# Nanobody mutations at a helix-and-loop site on a Blastococcus protein

A surface that mixes charged side chains, hydrophobic groups and exposed loop backbone poses a problem of balance: a binder must cover the nonpolar parts while replacing the water it strips from the polar ones. The site examined here was such a surface, on an unannotated protein from a Blastococcus species, and the sequence used may represent a single domain.

Target: MTEAKEQTSVLLNEWSGKLPVFTPSAVDASIGIFGTGSSVIESLKEFISSIPEHGYIAIMAYLDRADDGAITELRKILAHKTKRPVTFGWGPRFLHSTGQFHKGGQRNGAFLQITGACTIDFEIPGKNFGFETLLMAQALGDGRALESRSYPLLRLHLNDREHGIGELLEAARQL

Starting nanobody (VHH): DVQLVESGGGLVQPGGSLRLSCAASESLSNIYTIAWYRQGPGEQRELVAVISRSGRTRYADSVKGRFTISRDNAKNMVYLLMSNLRPEDTAVYYCNRNGFPPWGQGTQVTVSS

Backbone model:
């Protein structure tokens, strides 16, 4: 995804190395929602209704695989509830290799991005931005690339990763 | 890099109407969700209305029944039709990619007798 990498650079320049304040369209407990739904379960229902015929769900977790591993259960829950194929990947650069394989084919993906707040934005040597800022720019860059190809996209931001993961899993179980 | 430019604000009397416009510098078909936000004096920016690419909408409770968001992808425009305006609707209105910076200059709406 050359577009995703390019959009990441554009975003980092626009932010001047600092993560800006985002304004979600709704907040449900620990989760910020970027979409038309007013709750996580409503947003998931809307997202599921947007899956193309013969389509699949791709979960893109821009989280810490060491600390946030519980989120991987979301794949199984959504596969059971939707009867659709569901993939799961850790960001960043999730779309780089997958996008190359699917650009020329019959790709009917719907994409669920999960981002989360960090307690510390560790510095990156030689850069004017930290790891959290970079990760968020990569997530939004991926989102812009998906939008440019008209893929359905829902982004959920965990303001508290521990509680937000539990809340997201519980909402998915009630689908 | 899509730029969203707001226009159509102005001074109106209570009960009046305005239509705000949001012009996109590139195709709207590349933007899944667009929203109008507003910010009154000394207040936080708040959602007014949101519209998805498929036309699904949601409104803040304070504007339901009075405001209508719409999008015209052929013209690269998003609109906010505001009816039965109240002094409480006075704010700078912003059109945005669902809460993501950068924010535009906004367009001022003032409702005053």
């Amino acid at each position: 995804m050359t577009e995703a990498k390019e959009q990441t650079s554009v975003l980092l320049n626009e932010w001047s190395g600092k993560l800006p304040v985002f304004t979600p369209s709704a907040v449900d407990a620990s989760i910020g929602i970027f979409g038309t739904g007013s709750s996580v379960i409503e947003s998931l229902k809307e997202f599921i209704s947007s899956i193309p015929e013969h389509g699949y769900i791709a979960i893109m977790a821009y989280l810490d695989r060491a600390d946030d591993g519980a989120i991987t259960e979301l794949r199984k829950i959504l596969a059971h509830k939707t009867k659709r194929p569901v993939t799961f990947g850790w960001g960043p650069r999730f779309l780089h290799s997958t996008g190359q394989f699917h650009k020329g084919g019959q790709r009917n993906g719907a994409f669920l991005q999960i981002t989360g707040a960090c307690t510390i934005d560790f510095e990156i040597p030689g850069k004017n931005f930290g790891f959290e800022t970079l990760l968020m720019a990569q997530a939004l860059g991926d989102g812009r690339a998906l939008e440019s190809r008209s893929y359905p996209l829902l982004r959920l931001h965990l303001n508290d990763r521990e509680h937000g993961i539990g809340e997201l899993l519980e909402a998915a179980r009630q689908l | 890099d899509v730029q969203l430019v707001e226009s159509g604000g102005g001074l109106v009397q209570p009960g009046g109407s305005l239509r705000l416009s949001c012009a996109a510098s590139e195709s709207l078909s590349n933007i899944y969700t667009i929203a109008w936000y507003r910010q009154g004096p000394g207040e936080q920016r708040e959602l007014v209305a949101v519209i998805s690419r498929s036309g699904r909408t949601r409104y803040a409770d304070s504007v339901k029944g009075r405001f209508t968001i719409s999008r015209d992808n052929a013209k690269n425009m998003v609109y906010l039709l505001m009816s039965n305006l109240r002094p409480e609707d006075t704010a700078v209105y912003y059109c945005n990619r669902n809460g993501f910076p950068p924010w535009g200059q906004g367009t001022q709406v003032t409702v005053s007798s």

All structures and binding outcomes were computed, and none was measured. Residues were numbered sequentially along each chain rather than by an antibody scheme. Each round compared one binder mutation with the parent sequence, meaning the best design up to that point.

## Round 1: P101S

In the computational screen, P101S in CDR3 was predicted to weaken binding. Neither the starting design nor the variant could be placed reliably on the target, so no contact accounted for the difference. Proline was retained.

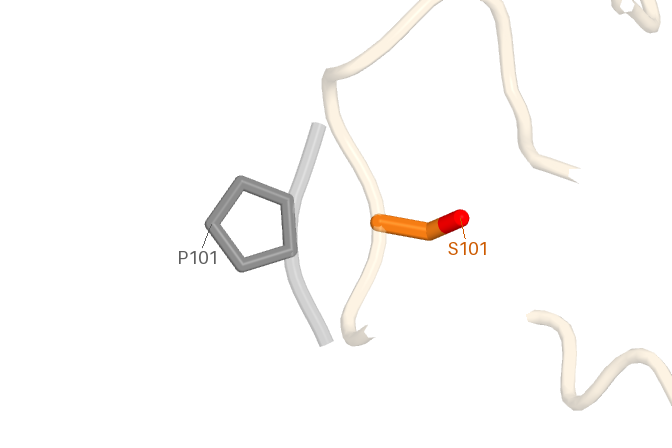
P101S with the old binder laid onto the new pose, showing the old side chain in gray and the new in orange, with no target residue (blue in close-ups) near enough to draw. Only one of the repeated predictions is pictured each time, with dashes for its possible hydrogen bonds; the text goes by what most predictions agree on, which may be fewer bonds.

## Round 2: F100A

When F100A was introduced into CDR3 of the parent sequence, predicted binding improved. The previously uncertain complex took on a defined arrangement, with A100 resting against target F22. A methyl group may have fitted where a phenyl ring was too bulky. The mutation was carried forward.

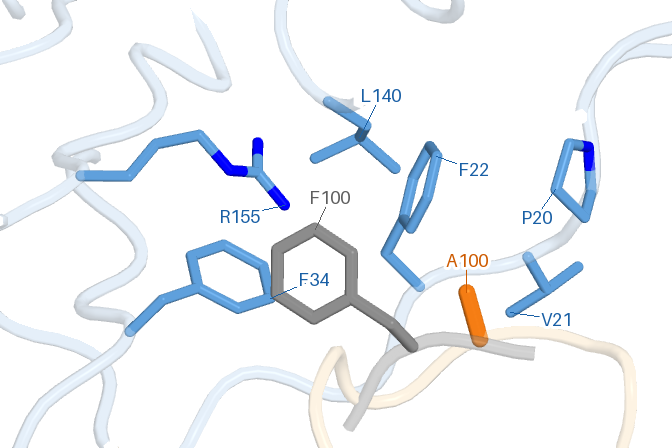
F100A with target P20, V21, F22, F34, L140 and R155.

## Round 3: N98Q

For N98Q, also in CDR3, predicted affinity went up sharply. N98 had only grazed target F22, F34, R144 and R155. Q98 lay against target L140 and R144, hydrogen-bonding to R144 and to the L140 backbone. Binder R97 and P101 also gained packing against target R144 and W15, respectively. The extra methylene probably brought the amide within reach of its partners and helped seat the loop. N98Q was kept.

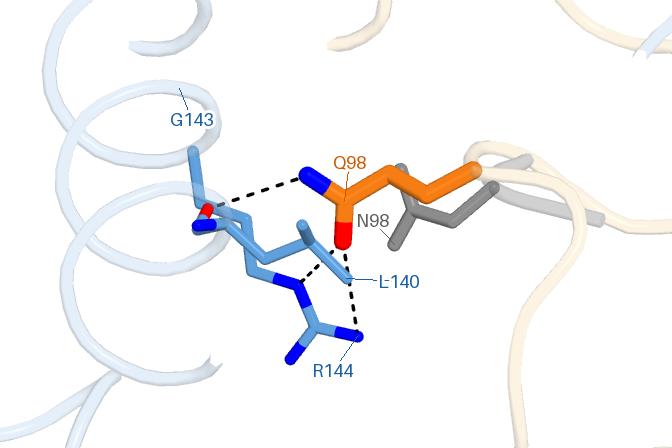
N98Q with target L140, G143 and R144.

## Round 4: Y32M

In the model, Y32M in CDR1 appeared to leave the nanobody better at binding. Both residues touched target E147 and hydrogen-bonded to it through their own backbone, but methionine gave up the tyrosine's contact with target P152. Binder D1 also came near the like-charged target E14. These changes did not explain the improvement. Y32M joined the parent sequence.

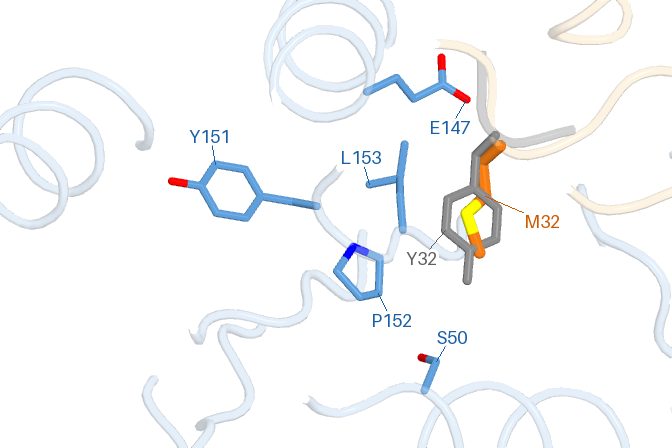
Y32M with target S50, E147, Y151, P152 and L153.

## Round 5: R56S

Versus the parent sequence, R56S in CDR2 was predicted to bind about equally well. R56 had lain against target T36 and E46, forming a salt bridge with the latter, whereas serine only brushed T36. Elsewhere, binder N30 gained a hydrogen bond to target S150, and binder D1 was no longer near target E14. The salt bridge may have contributed little, as is common for solvent-exposed ion pairs, or these changes may have offset its loss. Arginine stayed.

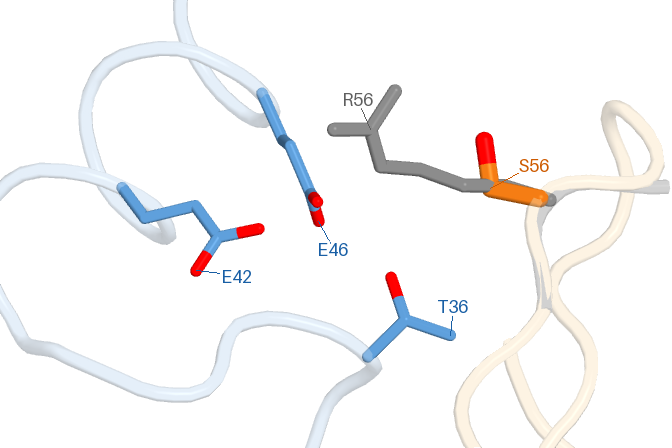
R56S with target T36, E42 and E46.

## Round 6: R58Y

The R58Y variant lost much of its predicted affinity. In CDR2, R58 had hydrogen-bonded to the backbone of target S25 and T36 while lying along T36, G37 and S38. Tyrosine kept only the packing against G37 and S38, and binder R56 lost its contact with target T36. A rigid ring was probably a poor substitute for a flexible, charged donor reaching toward backbone carbonyls. The mutation was discarded.

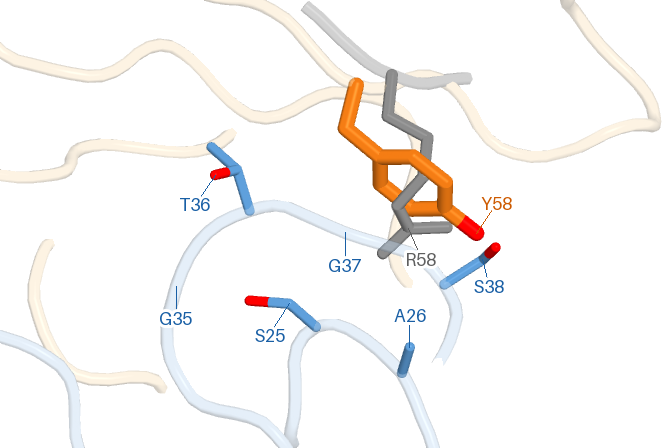
R58Y with target S25, A26 and G35 through S38.

## Round 7: R56Q

The screen predicted that R56Q would leave binding essentially unchanged. Glutamine stayed against target E46 and replaced the salt bridge with a hydrogen bond, although contact with target T36 was lost. Together with the serine result, this suggested that position 56 did not require a positive charge. The parent sequence was retained.

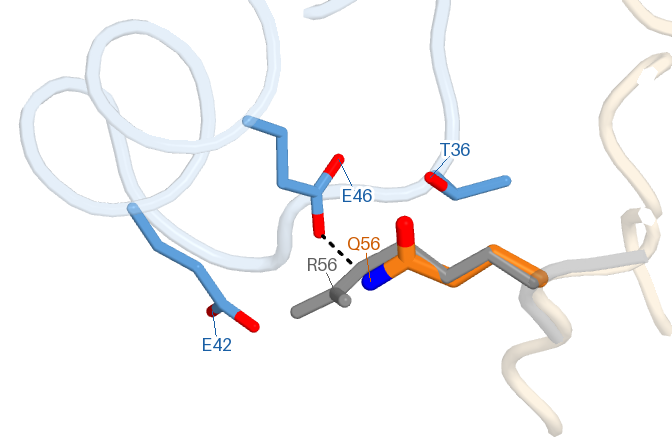
R56Q with target T36, E42 and E46.

## Round 8: R53L

When R53L was introduced into CDR2, modelled binding declined. R53 had touched target S150 and hydrogen-bonded to its backbone, whereas leucine made no consistent contact with the target. A shorter side chain without a donor presumably could not engage this polar loop. Arginine was kept.

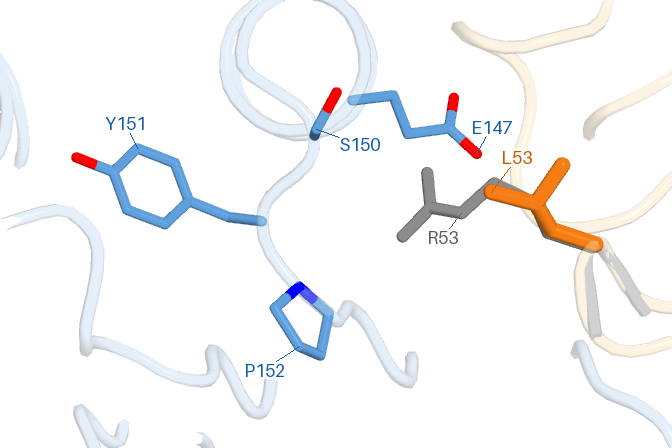
R53L with target E147, S150, Y151 and P152.

## Round 9: R58S

For R58S, computed affinity went down. Serine formed a hydrogen bond to the backbone of target G37, but lost the arginine's bonds to target S25 and T36 and its packing along that loop. Binder R56 again lost contact with target T36. A hydroxyl on so short a side chain seemed unable to replace the reach of arginine, and the mutation was dropped.

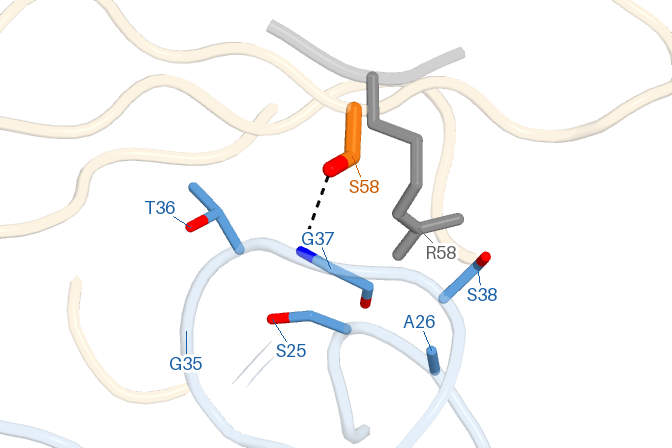
R58S with target S25, A26 and G35 through S38.

## Round 10: P101Q

In the model, P101Q appeared to leave the nanobody far worse at binding. P101 had nestled against target W15 and P20, with its backbone hydrogen-bonded to W15. The variant had no dependable placement, so its contacts could not be read. Proline may have supplied both a compact nonpolar surface and a restraint on CDR3 shape. It remained in the parent sequence.

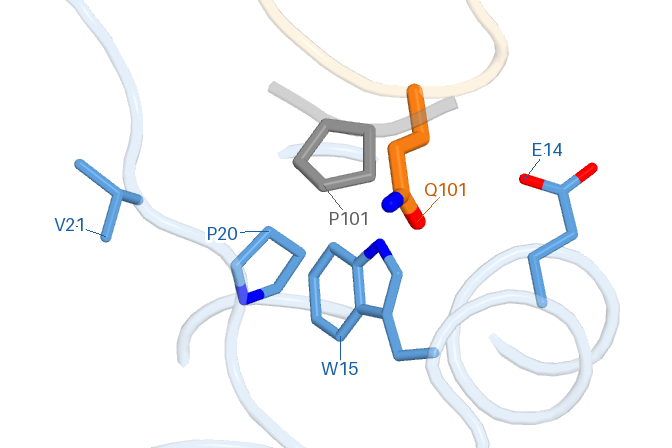
P101Q with target E14, W15, P20 and V21.

## Round 11: G99Q

Relative to the parent sequence, G99Q in CDR3 was predicted to bind far worse. The main-chain hydrogen bond with target T23 persisted, and glutamine added contact with target F34. Binder N30 gained a hydrogen bond to target S150, and binder D1 left the vicinity of target E14. However, binder R58 and W103 lost their packing against target G37 and T23, respectively. A side chain here may have crowded the interface or strained a conformation suited to glycine. G99 was retained.

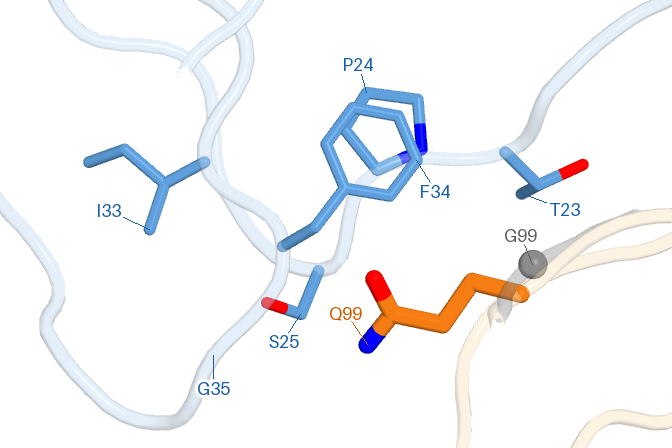
G99Q with target T23, P24, S25, I33, F34 and G35.

## Round 12: T33N

The T33N variant gained predicted affinity. In CDR1, T33 had made only marginal contact with target G35 and E147, whereas N33 hydrogen-bonded to the backbone of target F34. Binder N30 gained hydrogen bonds to target S150 and the S148 backbone, and binder V50 met target G35. These additions apparently outweighed the lost packing of binder R58 against target G37 and binder W103 against target T23. T33N was carried forward.

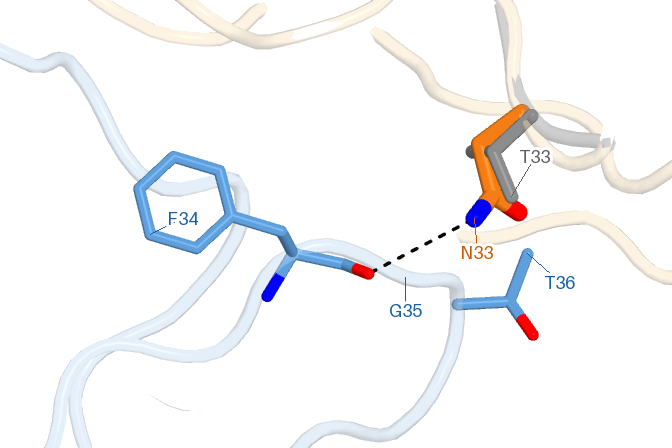
T33N with target F34, G35 and T36.

## Round 13: G99H

In the screen, G99H was predicted to weaken binding greatly. Like glutamine, histidine preserved the main-chain bond with target T23 and added contact with target F34. Meanwhile, binder N30 and Q98 lost their hydrogen bonds to the target backbone at S148 and L140, respectively, and binder V50 parted from target G35. Added bulk again seemed to disturb contacts elsewhere. Glycine stayed.

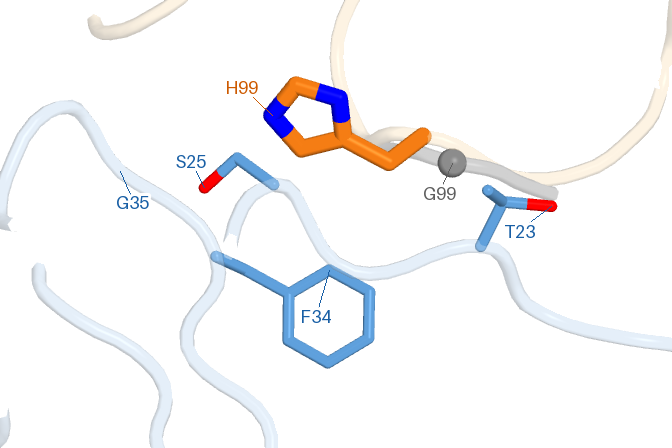
G99H with target T23, S25, F34 and G35.

## Round 14: R56W

When R56W was placed in the parent sequence, predicted binding declined steeply. Tryptophan touched target T36 but no longer engaged E46. Binder N30 also lost its bond to the target S148 backbone, and binder V50 its contact with target G35. Because serine and glutamine had been tolerated, the bulky indole was a likelier cause than the missing charge. The mutation was not kept.

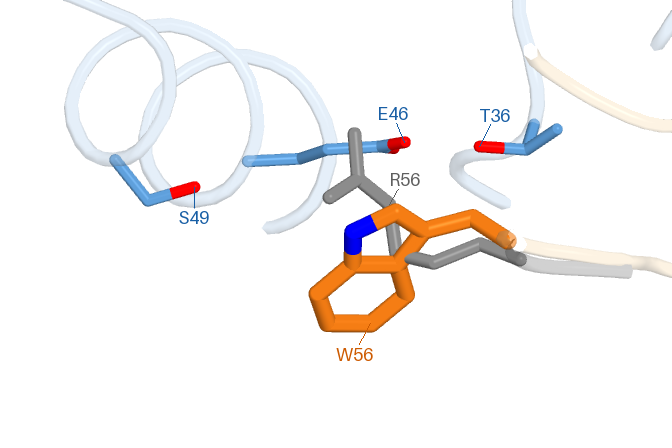
R56W with target T36, E46 and S49.

## Round 15: R58K

For R58K, computed affinity stayed roughly level. Lysine preserved the hydrogen bond to the target S25 backbone and the packing against T36 and S38, while giving up the T36 hydrogen bond and the A26 contact. Set beside tyrosine and serine, this suggested that a long cationic donor reaching target S25 was sufficient. The parent sequence kept arginine.

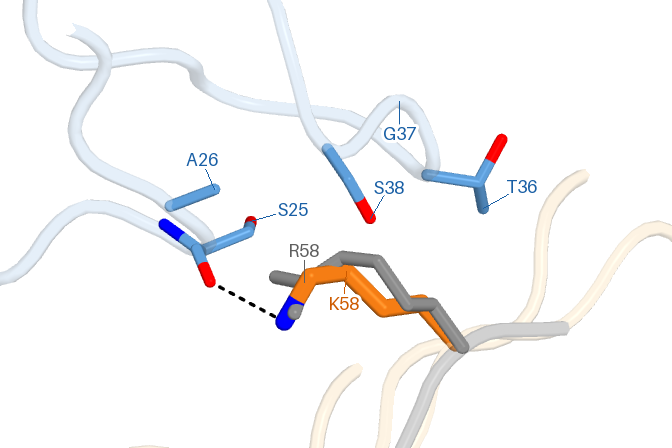
R58K with target S25, A26, T36, G37 and S38.

## Y32M+T33N+N98Q+F100A

The best design overall was Y32M+T33N+N98Q+F100A. It had a confidently modelled interface and was predicted to bind far better than the starting nanobody.

Final nanobody: DVQLVESGGGLVQPGGSLRLSCAASESLSNIMNIAWYRQGPGEQRELVAVISRSGRTRYADSVKGRFTISRDNAKNMVYLLMSNLRPEDTAVYYCNRQGAPPWGQGTQVTVSS

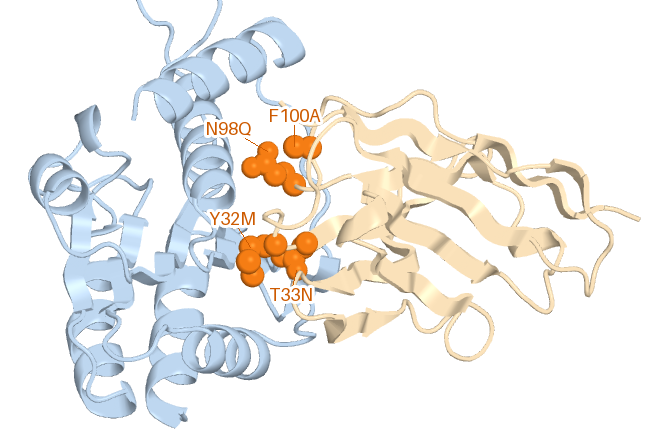
The whole final complex, with the target in pale blue, the binder in pale orange and the side chains of Y32M+T33N+N98Q+F100A as orange spheres.

The predictions favored a close-fitting CDR3. Its key residues were a glutamine at 98 long enough to reach target L140 and R144, glycine at 99 against the target T23 backbone, a small side chain at 100 beside target F22, and proline at 101 against target W15 and P20.

Beyond CDR3, they favored side chains that donated hydrogen bonds to exposed target backbone: asparagine at binder position 33 for F34, arginine at 53 for S150, and arginine or lysine at 58 for S25. Methionine was preferred to tyrosine at 32 for unclear reasons, and position 56 accepted arginine, glutamine or serine. Salt bridges from binder D1 and R97 to target R144 and E147, respectively, appeared in the final model but were not probed by mutation.

The predictions argued against adding bulk at binder positions 99 and 100, replacing P101, placing large aromatic rings at 56 or 58, and exchanging the long donors at 53 and 58 for short or nonpolar side chains.